The starting design was a 118-residue nanobody that sat against a bacterial Smr domain-containing protein, mainly through its second complementarity-determining region (CDR2), with support from CDR1, CDR3 and the framework.

Target sequence: MRRADSPSAGMFLQTPGNTLDLRGMYVDDALPEVDVFLDRLSLAHAPHIFLIHGHGTGALKTGVRRHLTTSPYAKRFLPAPREQGGDGVTIVVLA

Starting nanobody sequence: QVQLVESGGGLVQPGGSLRLSCVDSRSNFDYLLMNWYRQAPGKERELVAALNRRGLTNYADSVKGRFTISRDNAKNTVYLQMRDLKPEDTAVYYCNLYESSASRGGPWGQGTQVTVSS

Structure prediction before any mutation:
């Protein structure tokens, strides 16, 4: 967790265009969608995105976050602040 | 049918260099993400290097500064340049190329063996 090294929680603008909802998906189905979304927003030079994975069993949250650690698209990532969905949402700062 | 062919592996002394190649048999194939993985006996397959369409990269910590991923679109080929090789780099190396139109990554090839022995 790198909240101490991040901008304040209110600094991440969320829009429908920078938010991907993965809830209800199996990890193996979700990760390709994440990569397509990362690629599209990266090409648009977006500063960040939101990935909604929820809590559930934790499989999707864990799978998505593990995937991001090796991604060339991600500079860093953090759980969203409570007002933006909390730990059920991951904010990705794009590289 | 899509077939990935990895090549360039071999036996090398510690400190040596190898360049791995990954060729997709299909031409005009546009990849959004290009990956190299490796798998040593008894271990899980691990990501070594990744390259996206913008040229952004990510490397496993164990290979940073020693390995370089690149591509040549004209030849539909992805490379992994490996320098300063160490015994712990011994593994079968696989490429995995992901196109934007697929619902998941492409098929795995048979891989190419890299053996670093002192």

All structures and binding changes were computed, and none was measured in the laboratory. Residues are numbered sequentially along each chain, without an antibody numbering scheme.

On a helical stretch of the target, binder Tyr98 lay against Pro32, Asp35 and Val36, binder Leu32 against Val36 and Asp39, and binder Arg53 formed a salt bridge with Asp39. Binder Arg54 reached target Ser42 and Leu43. Binder Leu33, Ala50, Asn52, Leu56 and Asn58 gathered around the target's Ser71–Tyr73 loop, while framework Leu47 met target Thr70. Each round of binder substitutions was compared with the parent sequence, the best design up to that point.

In round 1, the predicted effect of T57A/N58S in CDR2 was stronger binding. Asn58 had lain along target Thr70, Ser71 and Pro72, hydrogen-bonding to the Ser71 backbone. The shorter Ser58 bonded to the Thr70 backbone instead and stayed against Pro72, which position 57 only grazed before and after. Binder Asn52 gained a hydrogen bond to the Pro72 backbone, while Leu47 lost Thr70 and Leu56 lost Pro72. Smaller side chains may have let CDR2 settle against the loop, and both were carried forward.

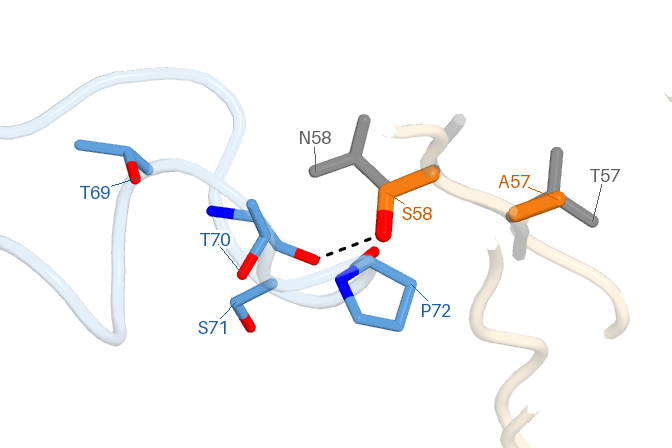
T57A/N58S beside target Thr69, Thr70, Ser71 and Pro72, with old side chains gray, new ones orange and target residues blue. These views use one predicted model apiece and draw its polar contacts as dashes; only those that persist from model to model count as bonds in the text.

In round 2, N52F/A102R made for a far worse predicted binder, with no reliable pose. Asn52 had nestled against target Pro72 and Tyr73, while Ala102 in CDR3 only brushed target Val36. A phenyl ring could not keep asparagine's hydrogen bond and may have crowded the loop, although the added arginine could also have contributed.

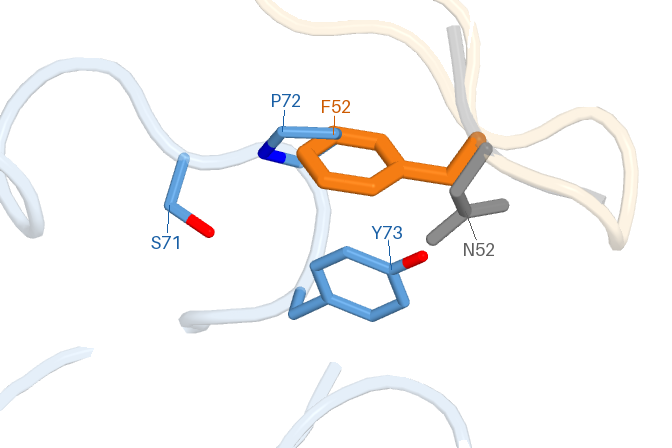
N52F laid onto the parent pose, near target Ser71, Pro72 and Tyr73.

In round 3, predicted binding after S58T/S103G was worse than that of the parent sequence. The pose shifted, and Thr58 kept target Pro72 but lacked serine's hydrogen bond to the Thr70 backbone. Gly103 in CDR3 grazed target Pro32, where serine had made no lasting contact. Threonine's extra methyl group may have misaligned the hydroxyl, or glycine may have loosened CDR3.

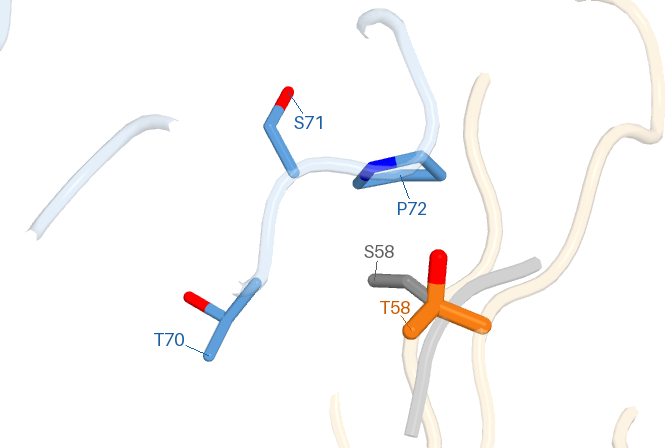
S58T beside target Thr70, Ser71 and Pro72.

In round 4, R53E/S100P was predicted to bind far worse than the parent sequence, and no dependable pose emerged. Glutamate replaced the arginine paired with target Asp39, plausibly turning attraction into repulsion. Ser100 had only skimmed target Val36, but proline there could have distorted CDR3.

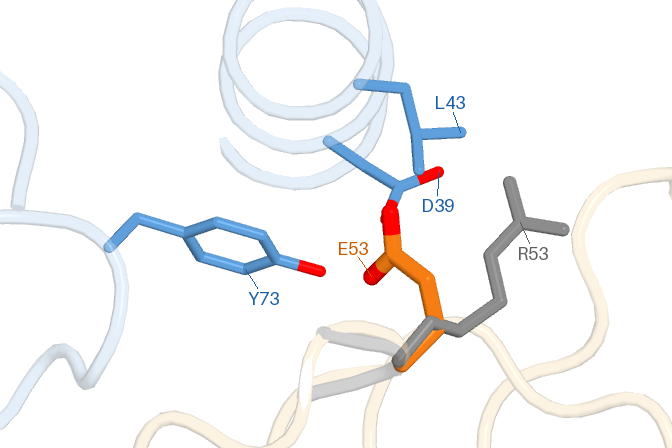
R53E laid onto the parent pose, near target Asp39, Leu43 and Tyr73.

In round 5, the expected effect of N52F/L56P was much weaker binding, again without a credible pose. Phenylalanine displaced the small amide at target Pro72 and Tyr73, and proline removed the leucine resting on target Ala95. Added bulk or a constrained backbone could each have disturbed CDR2.

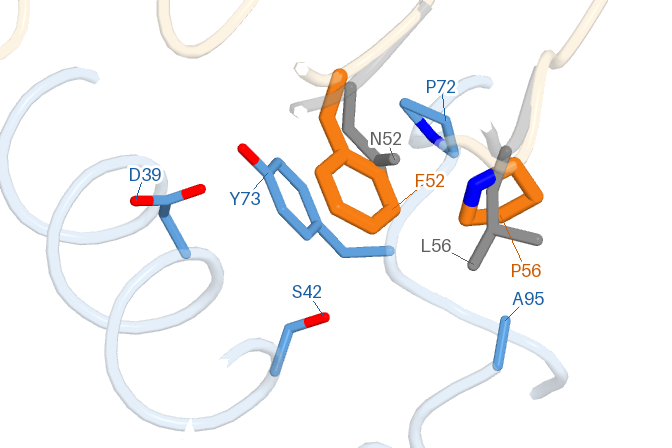
N52F/L56P laid onto the parent pose, near target Asp39, Ser42, Pro72, Tyr73 and Ala95.

In round 6, R53F/R54L made for a much poorer predicted binder that could not be placed reliably. Arg53 had paired with target Asp39, and Arg54 had hydrogen-bonded to target Ser42 and the Ala95 backbone. Neither hydrophobic side chain could supply these polar interactions, which may explain the loss.

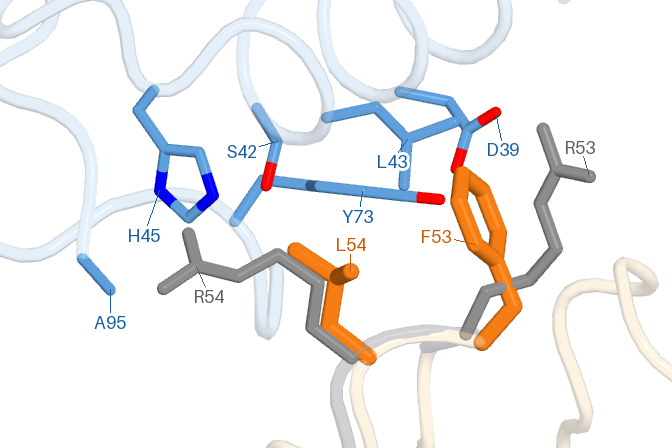
R53F/R54L laid onto the parent pose, near target Asp39, Ser42, Leu43, His45, Tyr73 and Ala95.

In round 7, modelled binding after L32T/L51F fell far below that of the parent sequence, and the pose was unresolved. Leu32 in CDR1 had covered target Val36 and Asp39 and made a backbone hydrogen bond with Tyr73. Threonine was perhaps too short to fill that space. Leu51 had hardly met target Pro72, so phenylalanine may have acted through the binder's own structure, if at all.

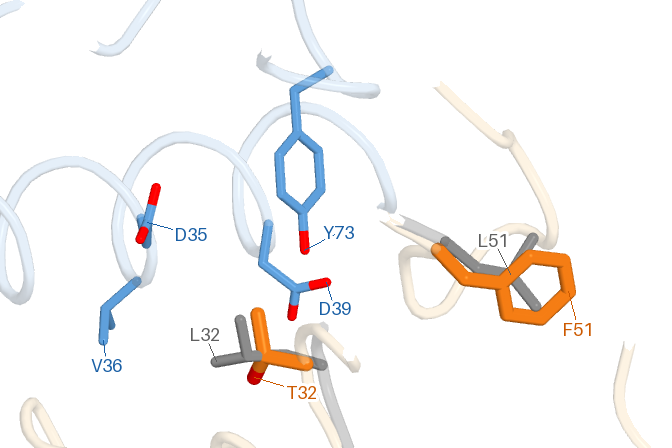
L32T/L51F laid onto the parent pose, near target Asp35, Val36, Asp39 and Tyr73.

In round 8, L32N/R104I was expected to bind much worse than the parent sequence and gave no trustworthy pose. Asparagine offered target Val36 less nonpolar surface than leucine, and isoleucine replaced a CDR3 arginine that had leaned on target Pro32. Together with round 7, this suggested that small polar residues suited binder position 32 poorly, though neither was tested alone.

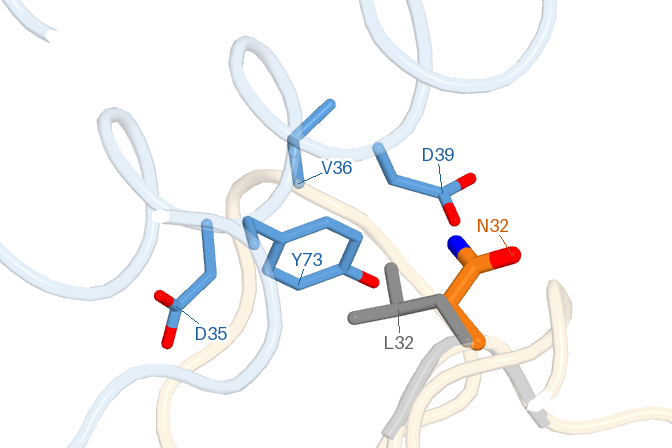
L32N laid onto the parent pose, near target Asp35, Val36, Asp39 and Tyr73.

In round 9, the computed effect of L32Y/Y98R was stronger binding. Tyr32 kept leucine's contacts and extended to target Asp35. Tyr98 had rested on target Pro32 and Asp35 and hydrogen-bonded to the Pro32 backbone; Arg98 exchanged these contacts for a salt bridge with Asp35. Binder Leu47 regained Thr70 and Arg53 met Leu43, while Asn52 and Arg54 lost their bonds to the Pro72 and Ala95 backbones, respectively. The larger ring and added positive charge appeared to complement this acidic helix, although their contributions could not be separated. Both entered the parent sequence.

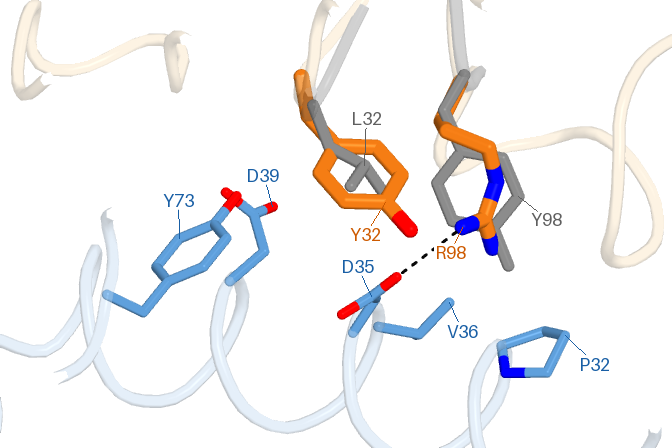
L32Y/Y98R beside target Pro32, Asp35, Val36, Asp39 and Tyr73.

In round 10, A50M/R54N made for a far worse predicted binder with no convincing pose. Ala50 in CDR2 had sat directly against target Pro72, possibly leaving no room for methionine. Asparagine may also have been too short to reproduce Arg54's hydrogen bonds to the side chain and backbone of target Ser42.

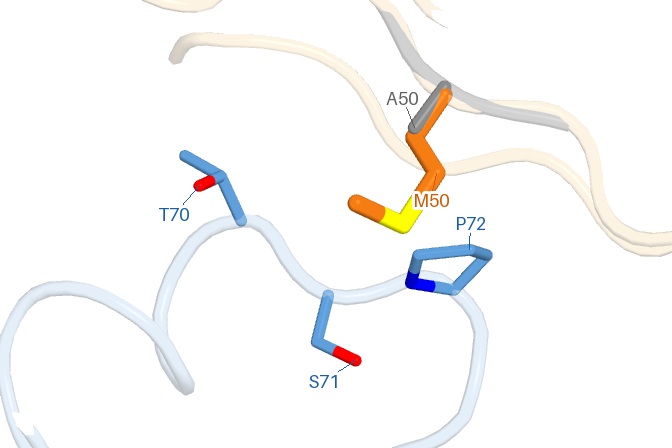
A50M laid onto the parent pose, near target Thr70, Ser71 and Pro72.

In round 11, computed binding after A50L/R98Y was far worse than that of the parent sequence, and no reliable placement was found. Restoring Tyr98 removed the salt bridge to target Asp35, while leucine added bulk against target Pro72. Tyr98 had been accommodated earlier, which cast suspicion on Leu50, but it had not previously been combined with binder Tyr32.

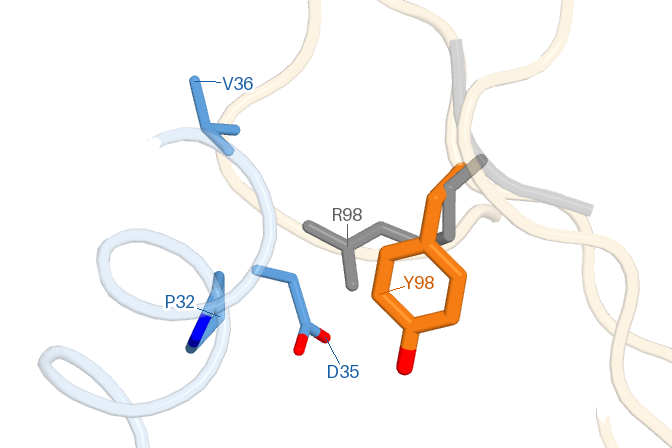
R98Y laid onto the parent pose, near target Pro32, Asp35 and Val36.

In round 12, N52V/R98K was predicted to bind far worse than the parent sequence. Val52 still touched target Pro72 and Tyr73, and Lys98 still formed the salt bridge with Asp35. Elsewhere, binder Leu33 lost Asp35 and Tyr73, and Arg53 lost Leu43. These losses hinted at a looser fit, but the contacts did not fully explain so large a decline.

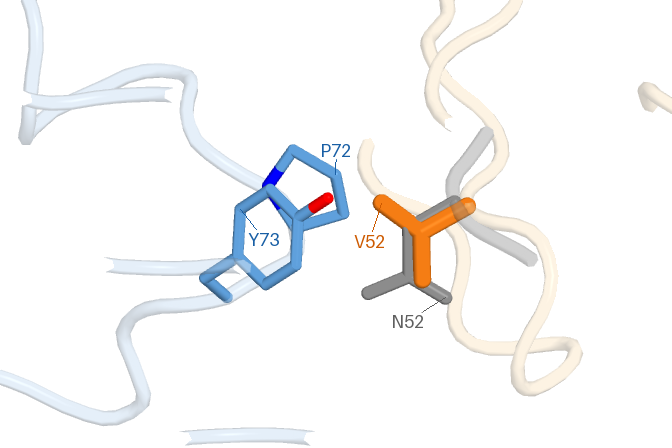
N52V beside target Pro72 and Tyr73.

In round 13, the expected effect of N52T/S58T was much weaker binding. The nanobody adopted a different pose, in which Thr52 met target Pro32 and Thr58 hydrogen-bonded to target Glu33. Both positions had left the Pro72 loop, suggesting that these branched side chains fitted it less well than asparagine and serine.

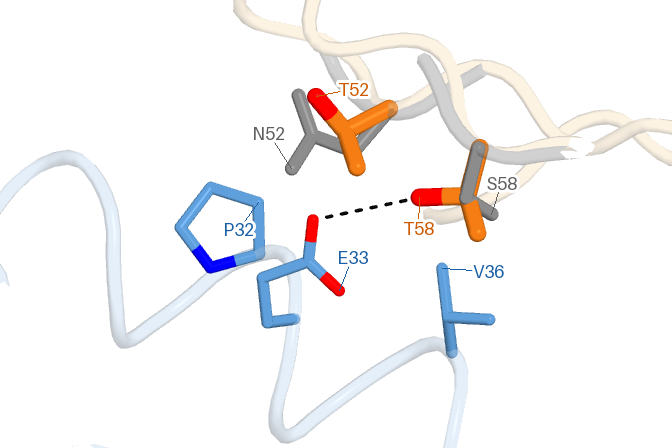
N52T/S58T with the parent binder laid onto the new pose, near target Pro32, Glu33 and Val36.

In round 14, R53L/R104K made for a much worse predicted binder, which also sat differently. Leu53 made no persistent contact, forfeiting arginine's hold on target Asp39 and Leu43. Lys104 lay against target His45 and hydrogen-bonded to it, whereas Arg104 had only grazed Asp29. The new contact apparently could not offset the lost salt bridge.

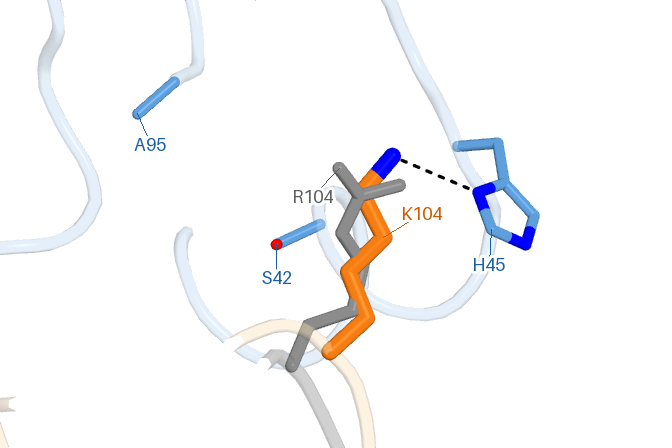
R104K with the parent binder laid onto the new pose, near target Ser42, His45 and Ala95.

In round 15, predicted binding after L33I/R54E was far below that of the parent sequence, with no dependable pose. Leu33 in CDR1 had spanned target Asp35, Pro72 and Tyr73, a fit that isoleucine's different branching may have upset. Glutamate could not donate Arg54's hydrogen bonds to target Ser42 and brought negative charge toward an already acidic surface.

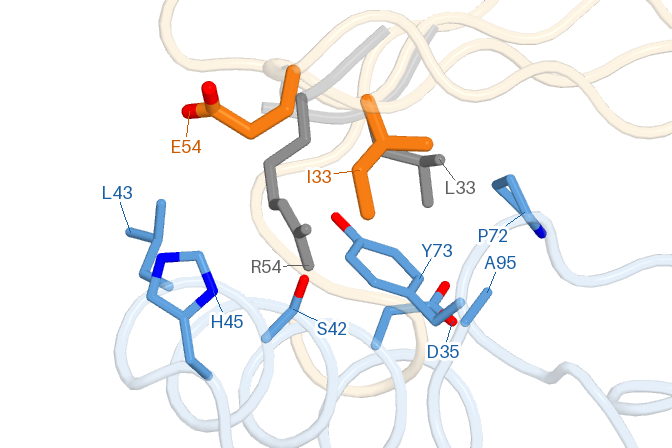
L33I/R54E laid onto the parent pose, near target Asp35, Ser42, Leu43, His45, Pro72, Tyr73 and Ala95.

In round 16, N52F/S58N was expected to bind far worse than the parent sequence, and its placement was uncertain. Asparagine replaced the serine bonded to the target's Thr70 backbone, but it had been compatible with the starting pose. Phenylalanine crowding target Pro72 and Tyr73 was therefore the likelier cause.

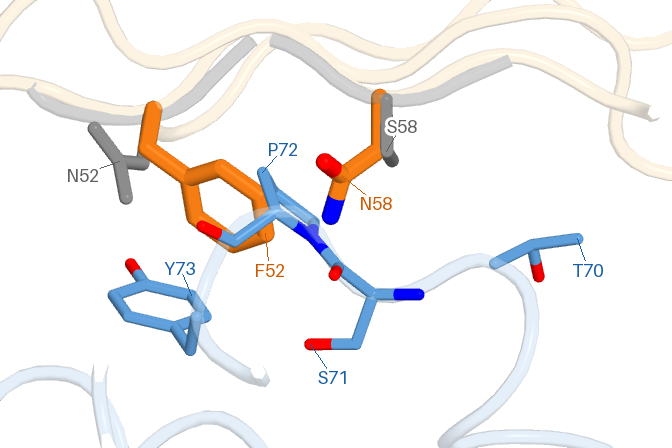
N52F/S58N laid onto the parent pose, near target Thr70, Ser71, Pro72 and Tyr73.

In round 17, the predicted effect of R53N/S58R was much weaker binding. In a different pose, Asn53 had no stable contact, and Arg58 left target Thr70 and Pro72 for Pro32, Glu33 and Val36, forming a salt bridge with Glu33. A charge pair there seemed to be no replacement for the one with target Asp39.

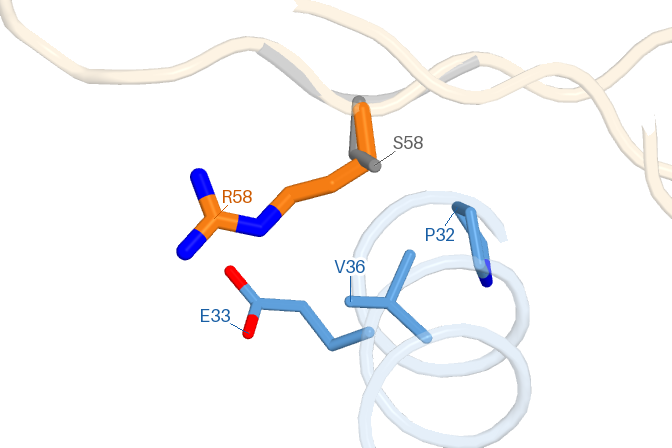
S58R with the parent binder laid onto the new pose, near target Pro32, Glu33 and Val36.

In round 18, Y32L/N52F made for a far poorer predicted binder without a credible pose. Leucine gave up the ring that had reached target Asp35, but had been accommodated in earlier parent sequences. Every variant carrying Phe52 lacked a reliable pose, again suggesting too little room beside target Pro72 and Tyr73.

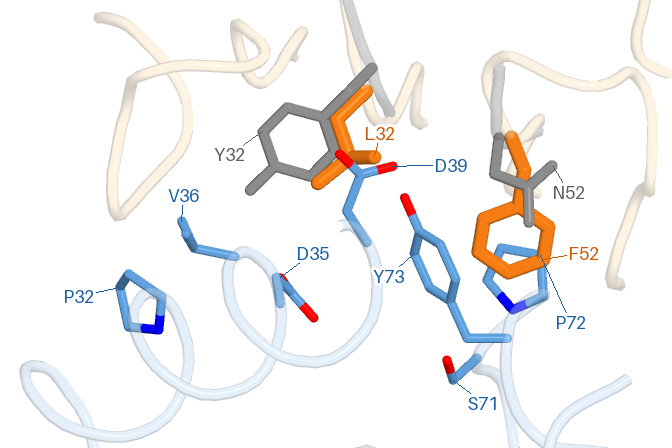
Y32L/N52F laid onto the parent pose, near target Pro32, Asp35, Val36, Asp39, Ser71, Pro72 and Tyr73.

The best design overall came from round 9 and carried L32Y/T57A/N58S/Y98R. It was predicted to bind far better than the starting design, with moderate confidence in the modelled interface.

Final nanobody sequence: QVQLVESGGGLVQPGGSLRLSCVDSRSNFDYYLMNWYRQAPGKERELVAALNRRGLASYADSVKGRFTISRDNAKNTVYLQMRDLKPEDTAVYYCNLRESSASRGGPWGQGTQVTVSS

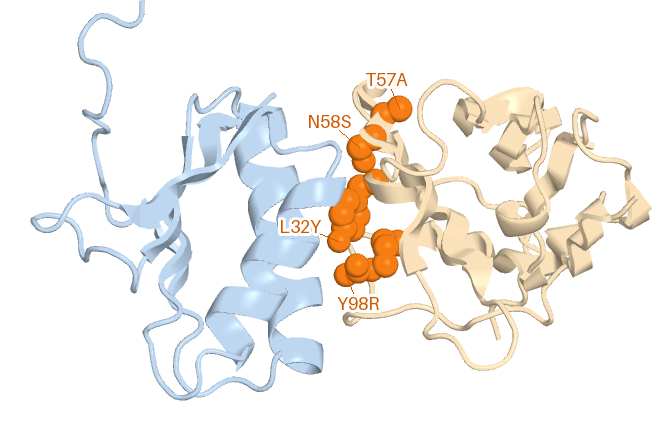
The whole final complex, with the target pale blue, the binder pale orange and side chains that differ from the start shown as orange spheres.

Because substitutions came in pairs, the preferences at single positions remained inferences. Along the target's helix, the predictions favored binder Arg53 and Arg98 opposite Asp39 and Asp35, a large Tyr32 across Asp35, Val36 and Asp39, and Arg54 hydrogen-bonding to Ser42. Around target Pro72 they favored compact binder residues: Ala50, Asn52 and Ser58, the last bonded to the Thr70 backbone, with Ala57 alongside. Binder Leu33 linked the helix and loop, while Leu47 and Leu56 covered target Thr70 and Ala95. The predictions argued against bulk at binder positions 50 and 52, threonine or valine at 52, threonine or arginine at 58, small polar residues at 32, and neutral or acidic replacements at 53 and 54.